Design review: a minibinder for a Vibrio citrate lyase holo-[acyl-carrier protein] synthase

A phenylalanine in a loop, the only one in the site, stands out on a surface that also offers tyrosines, leucines and many charged side chains. That surface belongs to the target, citrate lyase holo-[acyl-carrier protein] synthase from an unclassified Vibrio, of which the sequence shown may be a single domain. The binder is a 64-residue miniprotein with three helices. All structures and effects on binding here are computed predictions, and none is measured.

Target sequence: MHSSISLYDSYLCKETRAKKQQQLVKKFKTPVITIKAHMPKELRKNGYVAEIIEQAFQSVKQTLSQQGFIIVASDDHKGFAGEERYLAVQCRSASELKKFMMEIENSHSLGQLMDLNVMDGEGKTISRGSCKMSARKCIICNCPAPECAKRHQHNLEELNARIEQIIEESMVTA

Starting binder: NPLAGLSREETADVLRELFDMHPDLTQDEATRTIRRDAGDDEDMYRLWVEVLEEVIEELYYANQ

Folding the sequences together gives this model.
Amino acid sequence: MHSSISLYDSYLCKETRAKKQQQLVKKFKTPVITIKAHMPKELRKNGYVAEIIEQAFQSVKQTLSQQGFIIVASDDHKGFAGEERYLAVQCRSASELKKFMMEIENSHSLGQLMDLNVMDGEGKTISRGSCKMSARKCIICNCPAPECAKRHQHNLEELNARIEQIIEESMVTA
Amino acid sequence: NPLAGLSREETADVLRELFDMHPDLTQDEATRTIRRDAGDDEDMYRLWVEVLEEVIEELYYANQ
């Protein structure tokens, strides 16, 4: 039986995230990284989100340190949609920061399950397209995710199985 | 209904968030969800479906 999908839950999640991001941007006048996990609702209670967020955070910290970028503040939120972390980062360019974040998404063993969003110091989100990076891909068939969703290419059982496989493979290589 | 009072841009943001939260969601499922949540509000329904089509096309184009 399908869990009910709710526009209101998406709205509340968006509103909470926007408030956290706006607070950091207004106070520090820096870009803000938002660290999220892509996780179906059915798998959120298994601790996978927390593991993905922690590994994403460690990769982000390592990348920022290597580039000389400084985390000047952080915040978090644990709610209906899972854990999210927000990092205000002093850096040379928000676009360059987004490119580094997408490199983590592309190279990390859990990278397909990460969403490393960048909002610039003026409050505008920087998209993958504005940085001329490839679209986020379907975790099952490697086609563009919006097209896969539009065509109804995979069911929830396939998605869940693939996510668990990605996580298991990551733990073996750790 | 706070969803009915959203601007076109805010509606697009909610729909982008919906696809982020539900990577397996199809356009047909999203349309049915909009119908359910709009209820009898035909102005909300029409706006949200129109914006949904724009968001789907935007996401596809950004993948180029």

Each candidate makes one or more replacements in the binder and is compared with the running best, initially the starting design.

Candidate 1. Glu17Arg underperforms in silico. The replacement reverses a charge on the binder's first helix, but neither the starting design nor the variant has a reliable placement on the target, so no contact accounts for the loss. The starting design remains the running best.

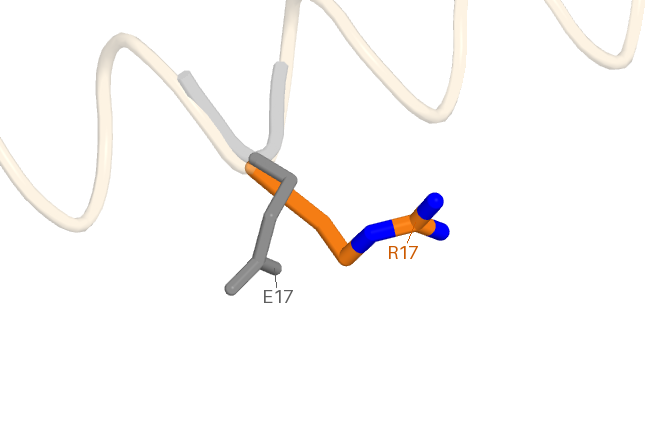
Glu17Arg, with the old binder laid onto the new pose and no target residue near enough to draw; close-ups show the old side chain in gray, the new one in orange and target residues in blue. Each close-up shows one of several predicted models, with close polar atoms joined by dashes; the discussion ignores those that don't recur across predictions.

Candidate 2. With Leu3Phe + His22Thr, predicted binding is reduced. One binder loop gains an aromatic ring, while another trades an imidazole for a small hydroxyl-bearing side chain. The placement stays uncertain and the two effects cannot be separated, so neither replacement is kept.

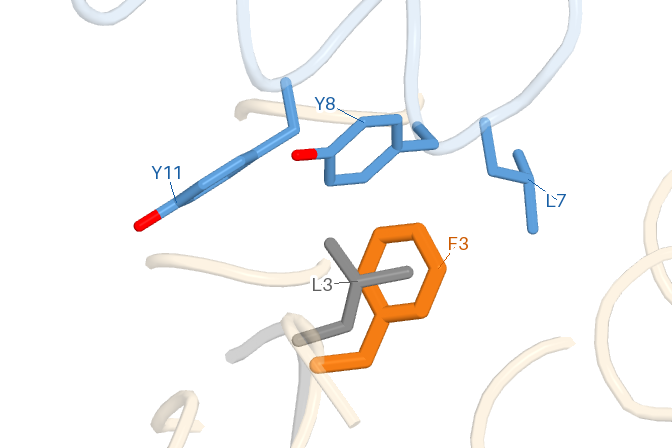
Leu3Phe, with target Leu7, Tyr8 and Tyr11.

Candidate 3. Asp37Trp gives a predicted loss. A small acid on the binder's second helix becomes a bulky aromatic residue, with no dependable binding geometry before or after to show why this hurts. The aspartate stays.

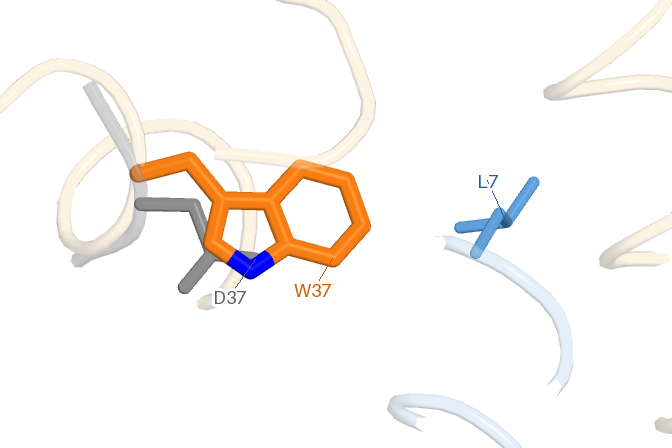
Asp37Trp beside target Leu7, with the old binder laid onto the new pose.

Candidate 4. Glu10Asp + Asp24Glu leaves predicted binding essentially unchanged. Both replacements preserve the negative charge, shortening a side chain on the first helix and lengthening one in the following loop. The binder still has no settled position, and the pair is dropped.

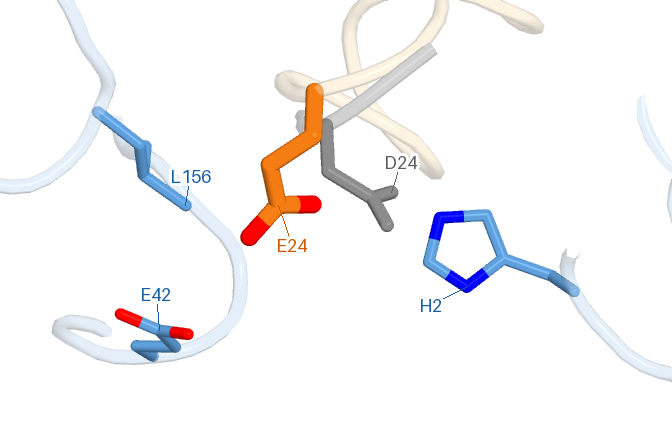
Asp24Glu near target His2, Glu42 and Leu156, with the old binder laid onto the new pose.

Candidate 5. For Glu29Thr, the predicted effect is about neutral. Exchanging an acid on the second helix for a short, uncharged side chain does nothing to resolve how the binder docks. The running best is still the starting design.

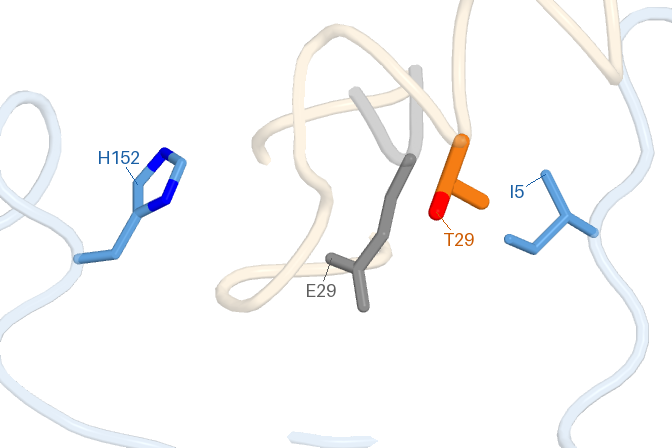
Glu29Thr, with target Ile5 and His152.

Candidate 6. Trp48Phe performs about the same as the running best in silico. The smaller ring, on the third helix, rests against target Leu7, whereas the tryptophan version has no trustworthy placement. An aromatic ring is a reasonable partner for leucine, but the contact brings no clear advantage and the replacement is not kept.

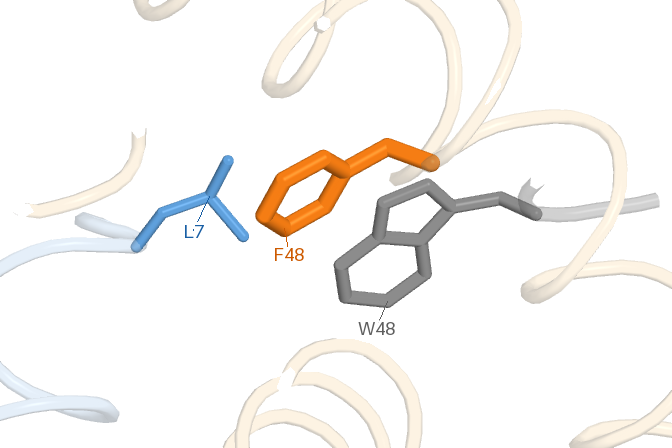
Trp48Phe, with target Leu7.

Candidate 7. Leu3His is predicted to destabilize the complex. This time the position in the binder's N-terminal loop changes alone, from an aliphatic side chain to a more polar ring. Leucine is evidently preferred to histidine and is retained, although the docking is too uncertain to supply a structural reason.

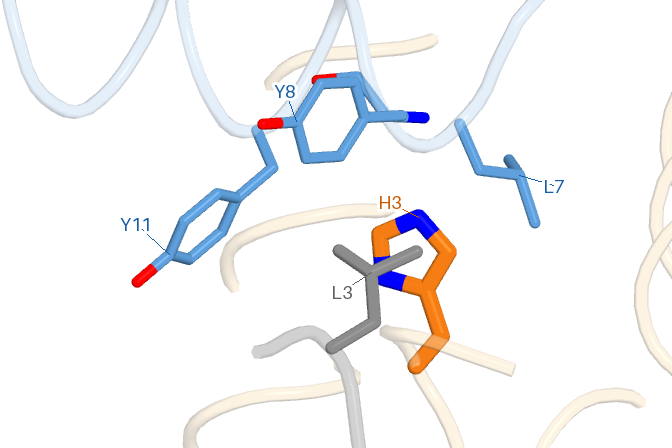
Leu3His, with target Leu7, Tyr8 and Tyr11.

Candidate 8. Asp24Tyr produces a large predicted gain. Where the aspartate version has no convincing placement, the tyrosine, in the loop between the first two helices, packs against target Leu159. Its broad ring can cover nonpolar surface in a way a carboxylate cannot, which probably helps anchor the binder. That reading also fits the lack of progress in candidate 4, where this position stays acidic. This design becomes the running best.

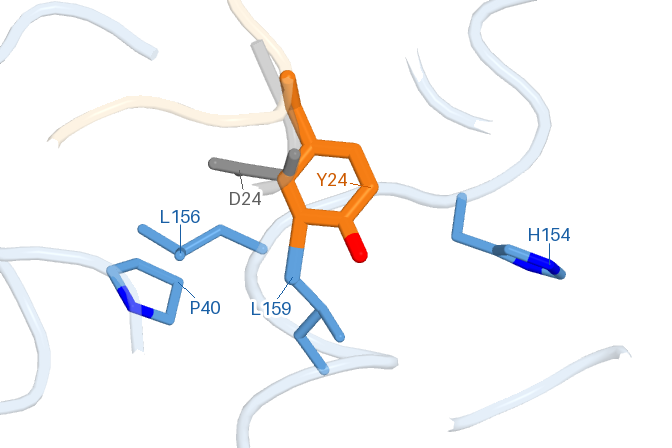
Asp24Tyr, with target Pro40, His154, Leu156 and Leu159.

Candidate 9. With Tyr60Glu, predicted binding is improved. The tyrosine, near the end of the binder's third helix, makes no persistent contact with the target. The glutamate lies against target Lys150 and forms a salt bridge with it, so charge pairing is the likely source of the gain. Glu60 joins Tyr24 in the running best.

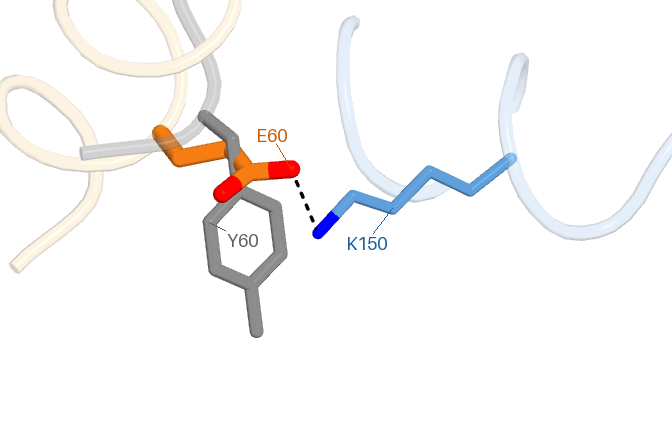
Tyr60Glu, with target Lys150.

Candidate 10. The predicted effect of Glu29Phe is negative. The glutamate on the second helix only grazes target Met1, while the phenylalanine packs against target Gln153. A large hydrophobic ring may be a poor match for that polar neighbor, though the contacts alone do not establish the cause. Glu29 is retained.

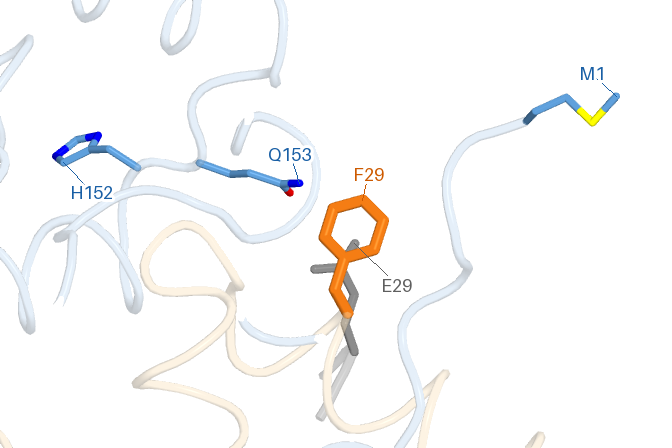
Glu29Phe, with target Met1, His152 and Gln153.

Candidate 11. Pro2Ile + Thr33Val outperforms the running best in silico. In the binder's N-terminal loop, isoleucine packs against target Tyr8 and Tyr11, just as proline does. On the second helix, threonine touches only target Leu7, whereas valine also reaches target Met1 and Ile5. Valine has a methyl in place of threonine's hydroxyl, which plausibly suits this nonpolar cluster. Elsewhere, binder Glu17 gains contact with target Lys14, binder Leu25 meets target Ile5, and binder Tyr24 adds a backbone hydrogen bond to target Gln153. Neither replacement is tested alone, so the credit belongs to the pair, and both are carried forward.

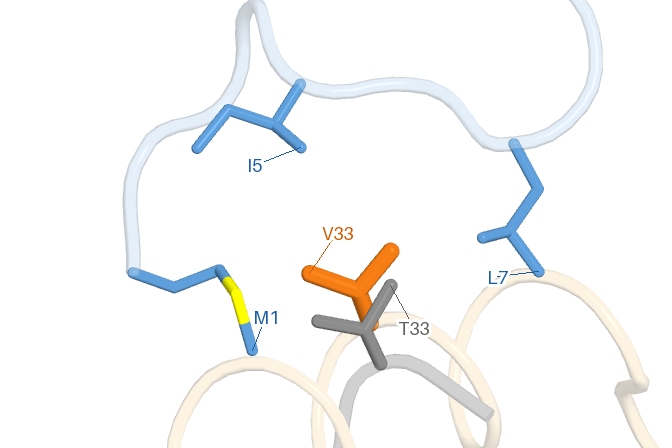
Thr33Val, with target Met1, Ile5 and Leu7.

Candidate 12. Trp48Phe, now on the updated running best, makes no clear difference to predicted binding. Either ring on the third helix contacts target Leu7. Binder Asn1 gains a hydrogen bond to target Tyr8, binder Asp37 touches the same tyrosine, and binder Asn63 meets target Ala135, while binder Val14 loses target Ser10. These shifts yield no net benefit, and Trp48 stays.

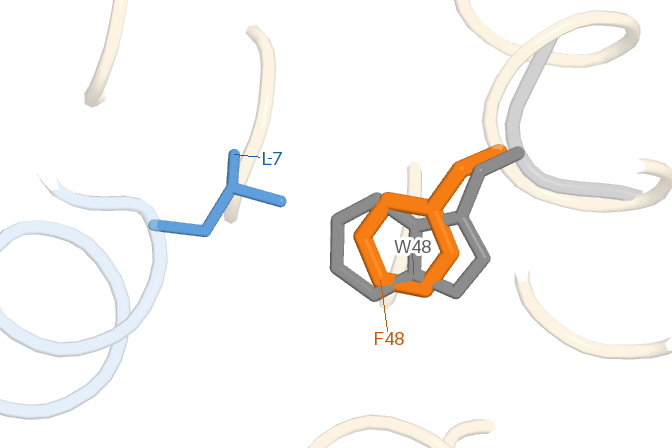
Trp48Phe, with target Leu7.

Candidate 13. Predicted binding is virtually unchanged by Gln27Arg. Neither side chain at this position on the second helix holds a contact with the target, so the added positive charge appears to have no partner. The replacement is not adopted.

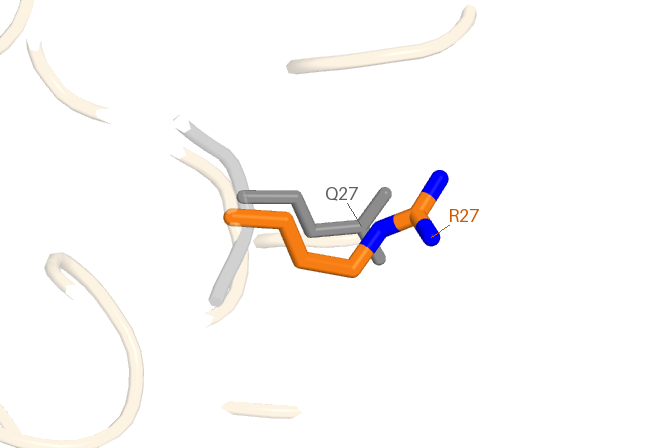
Gln27Arg, with no target residue close enough to draw.

Candidate 14. Met21Ile + Glu60Gln incurs a large predicted loss. On the first helix, isoleucine keeps methionine's packing against target Ser10, Cys13, Lys41 and Phe80, preserves the backbone-to-backbone hydrogen bond with that lysine, and adds target Ala81. Binder Glu60 by now only brushes target Pro146 and Lys150, and the uncharged glutamine packs against the proline alone.

The neighboring binder loop also rearranges. Its Tyr24 loses packing and a hydrogen bond with target Glu42, along with the backbone hydrogen bond to target Gln153. Instead it contacts target Cys138 and hydrogen-bonds to the backbone of target Ile139, while binder Pro23 meets target His38. The branched isoleucine may displace the loop, and losing the charge at position 60 may also matter, but the two causes cannot be told apart. Both replacements are discarded.

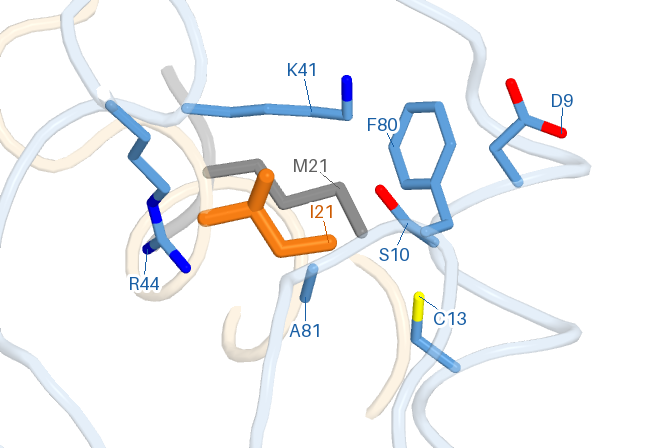
Met21Ile, with target residues including Ser10, Cys13, Lys41, Phe80 and Ala81.

Candidate 15. Trp48Phe + Ala62Gln shows neither a clear predicted gain nor a loss. Both positions lie on the third helix: phenylalanine maintains the contact with target Leu7, and residue 62 has no lasting target contact in either form. Binder Val14 exchanges target Ser10 for target Leu7, to no evident effect. The running best stands.

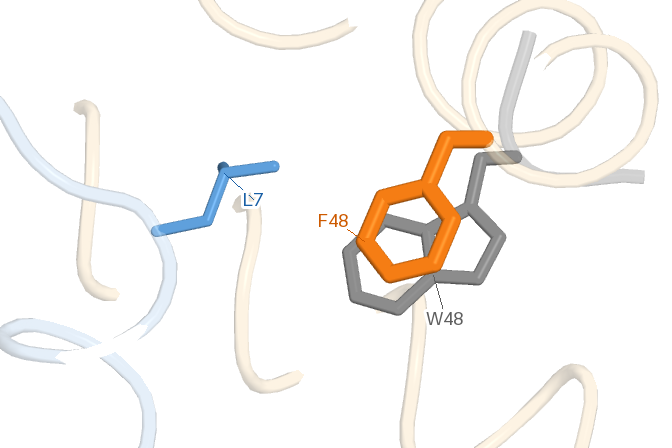
Trp48Phe, with target Leu7.

Candidate 16. Arg32Ala has little predicted effect. The arginine on the second helix lies against target Met1, and alanine gives up that contact. Its removal at no apparent cost suggests that it contributes little, but with nothing gained, Arg32 stays.

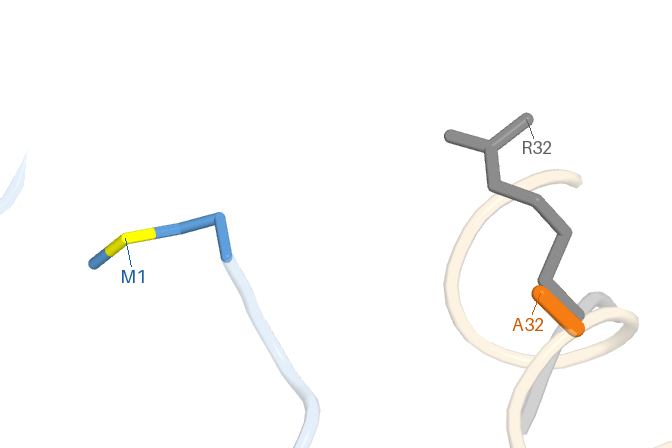
Arg32Ala, with target Met1.

Candidate 17. Ala62Gln alone is roughly level with the running best in silico. Neither the methyl nor the longer amide side chain engages the target consistently from the end of the third helix, in agreement with candidate 15. The alanine is kept.

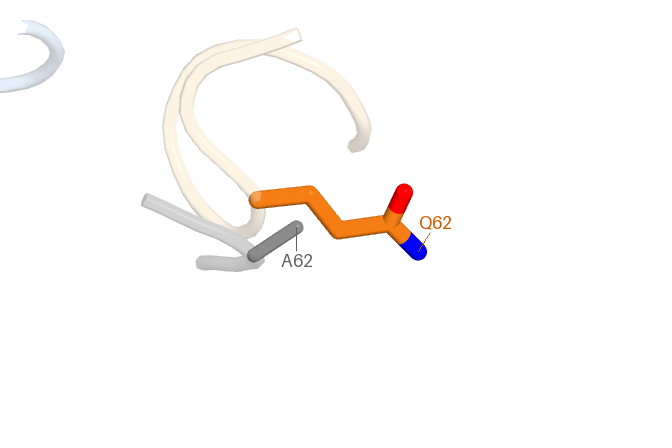
Ala62Gln, with no target residue close enough to draw.

The best design overall is candidate 11, which carries Pro2Ile + Asp24Tyr + Thr33Val + Tyr60Glu. It far outperforms the starting design in silico, and its interface is predicted with confidence.

Final binder: NILAGLSREETADVLRELFDMHPYLTQDEATRVIRRDAGDDEDMYRLWVEVLEEVIEELEYANQ

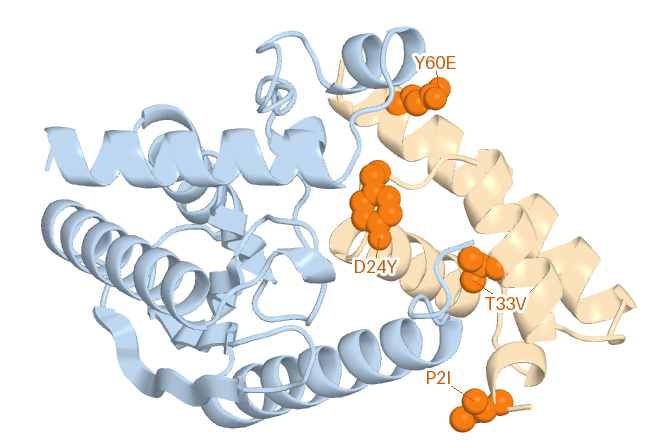
The whole final complex, with the target in pale blue, the binder in pale orange and the side chains that differ from the start as orange spheres.

The predictions favor, above all, a tyrosine over an acid at binder position 24. In the final model it sits among target His2, Pro40, Glu42 and Leu156, rather than against target Leu159 as at first. It also hydrogen-bonds to target Glu42 and, through a backbone bond, to target Gln153, so the site seems to suit a ring with polar capacity.

They also favor nonpolar cover for the target's N-terminal segment. Binder Val33 meets target Met1, Ile5 and Leu7, and binder Ile2 and Leu3 lie against target Tyr8 and Tyr11. At binder position 48, tryptophan and phenylalanine serve about equally against target Leu7, while binder Met21 fits among target Ser10, Cys13, Lys41 and Phe80.

Acidic side chains complete the modelled interface. Binder Glu17 pairs with target Arg17, and binder Asp37 hydrogen-bonds to the backbone of target Leu7. Binder Asp20 pairs with target Lys36, although it lies close to the like charge of target Asp115. Glutamate is favored over tyrosine at binder position 60, even though its salt bridge to target Lys150 does not persist in the final model.

The predictions argue against Glu29Phe and especially Met21Ile + Glu60Gln. They also disfavor Glu17Arg, Asp37Trp, Leu3His and Leu3Phe + His22Thr, though these are judged only on a binder without a settled placement. The replacements tried at binder positions 27, 32 and 62 make little predicted difference.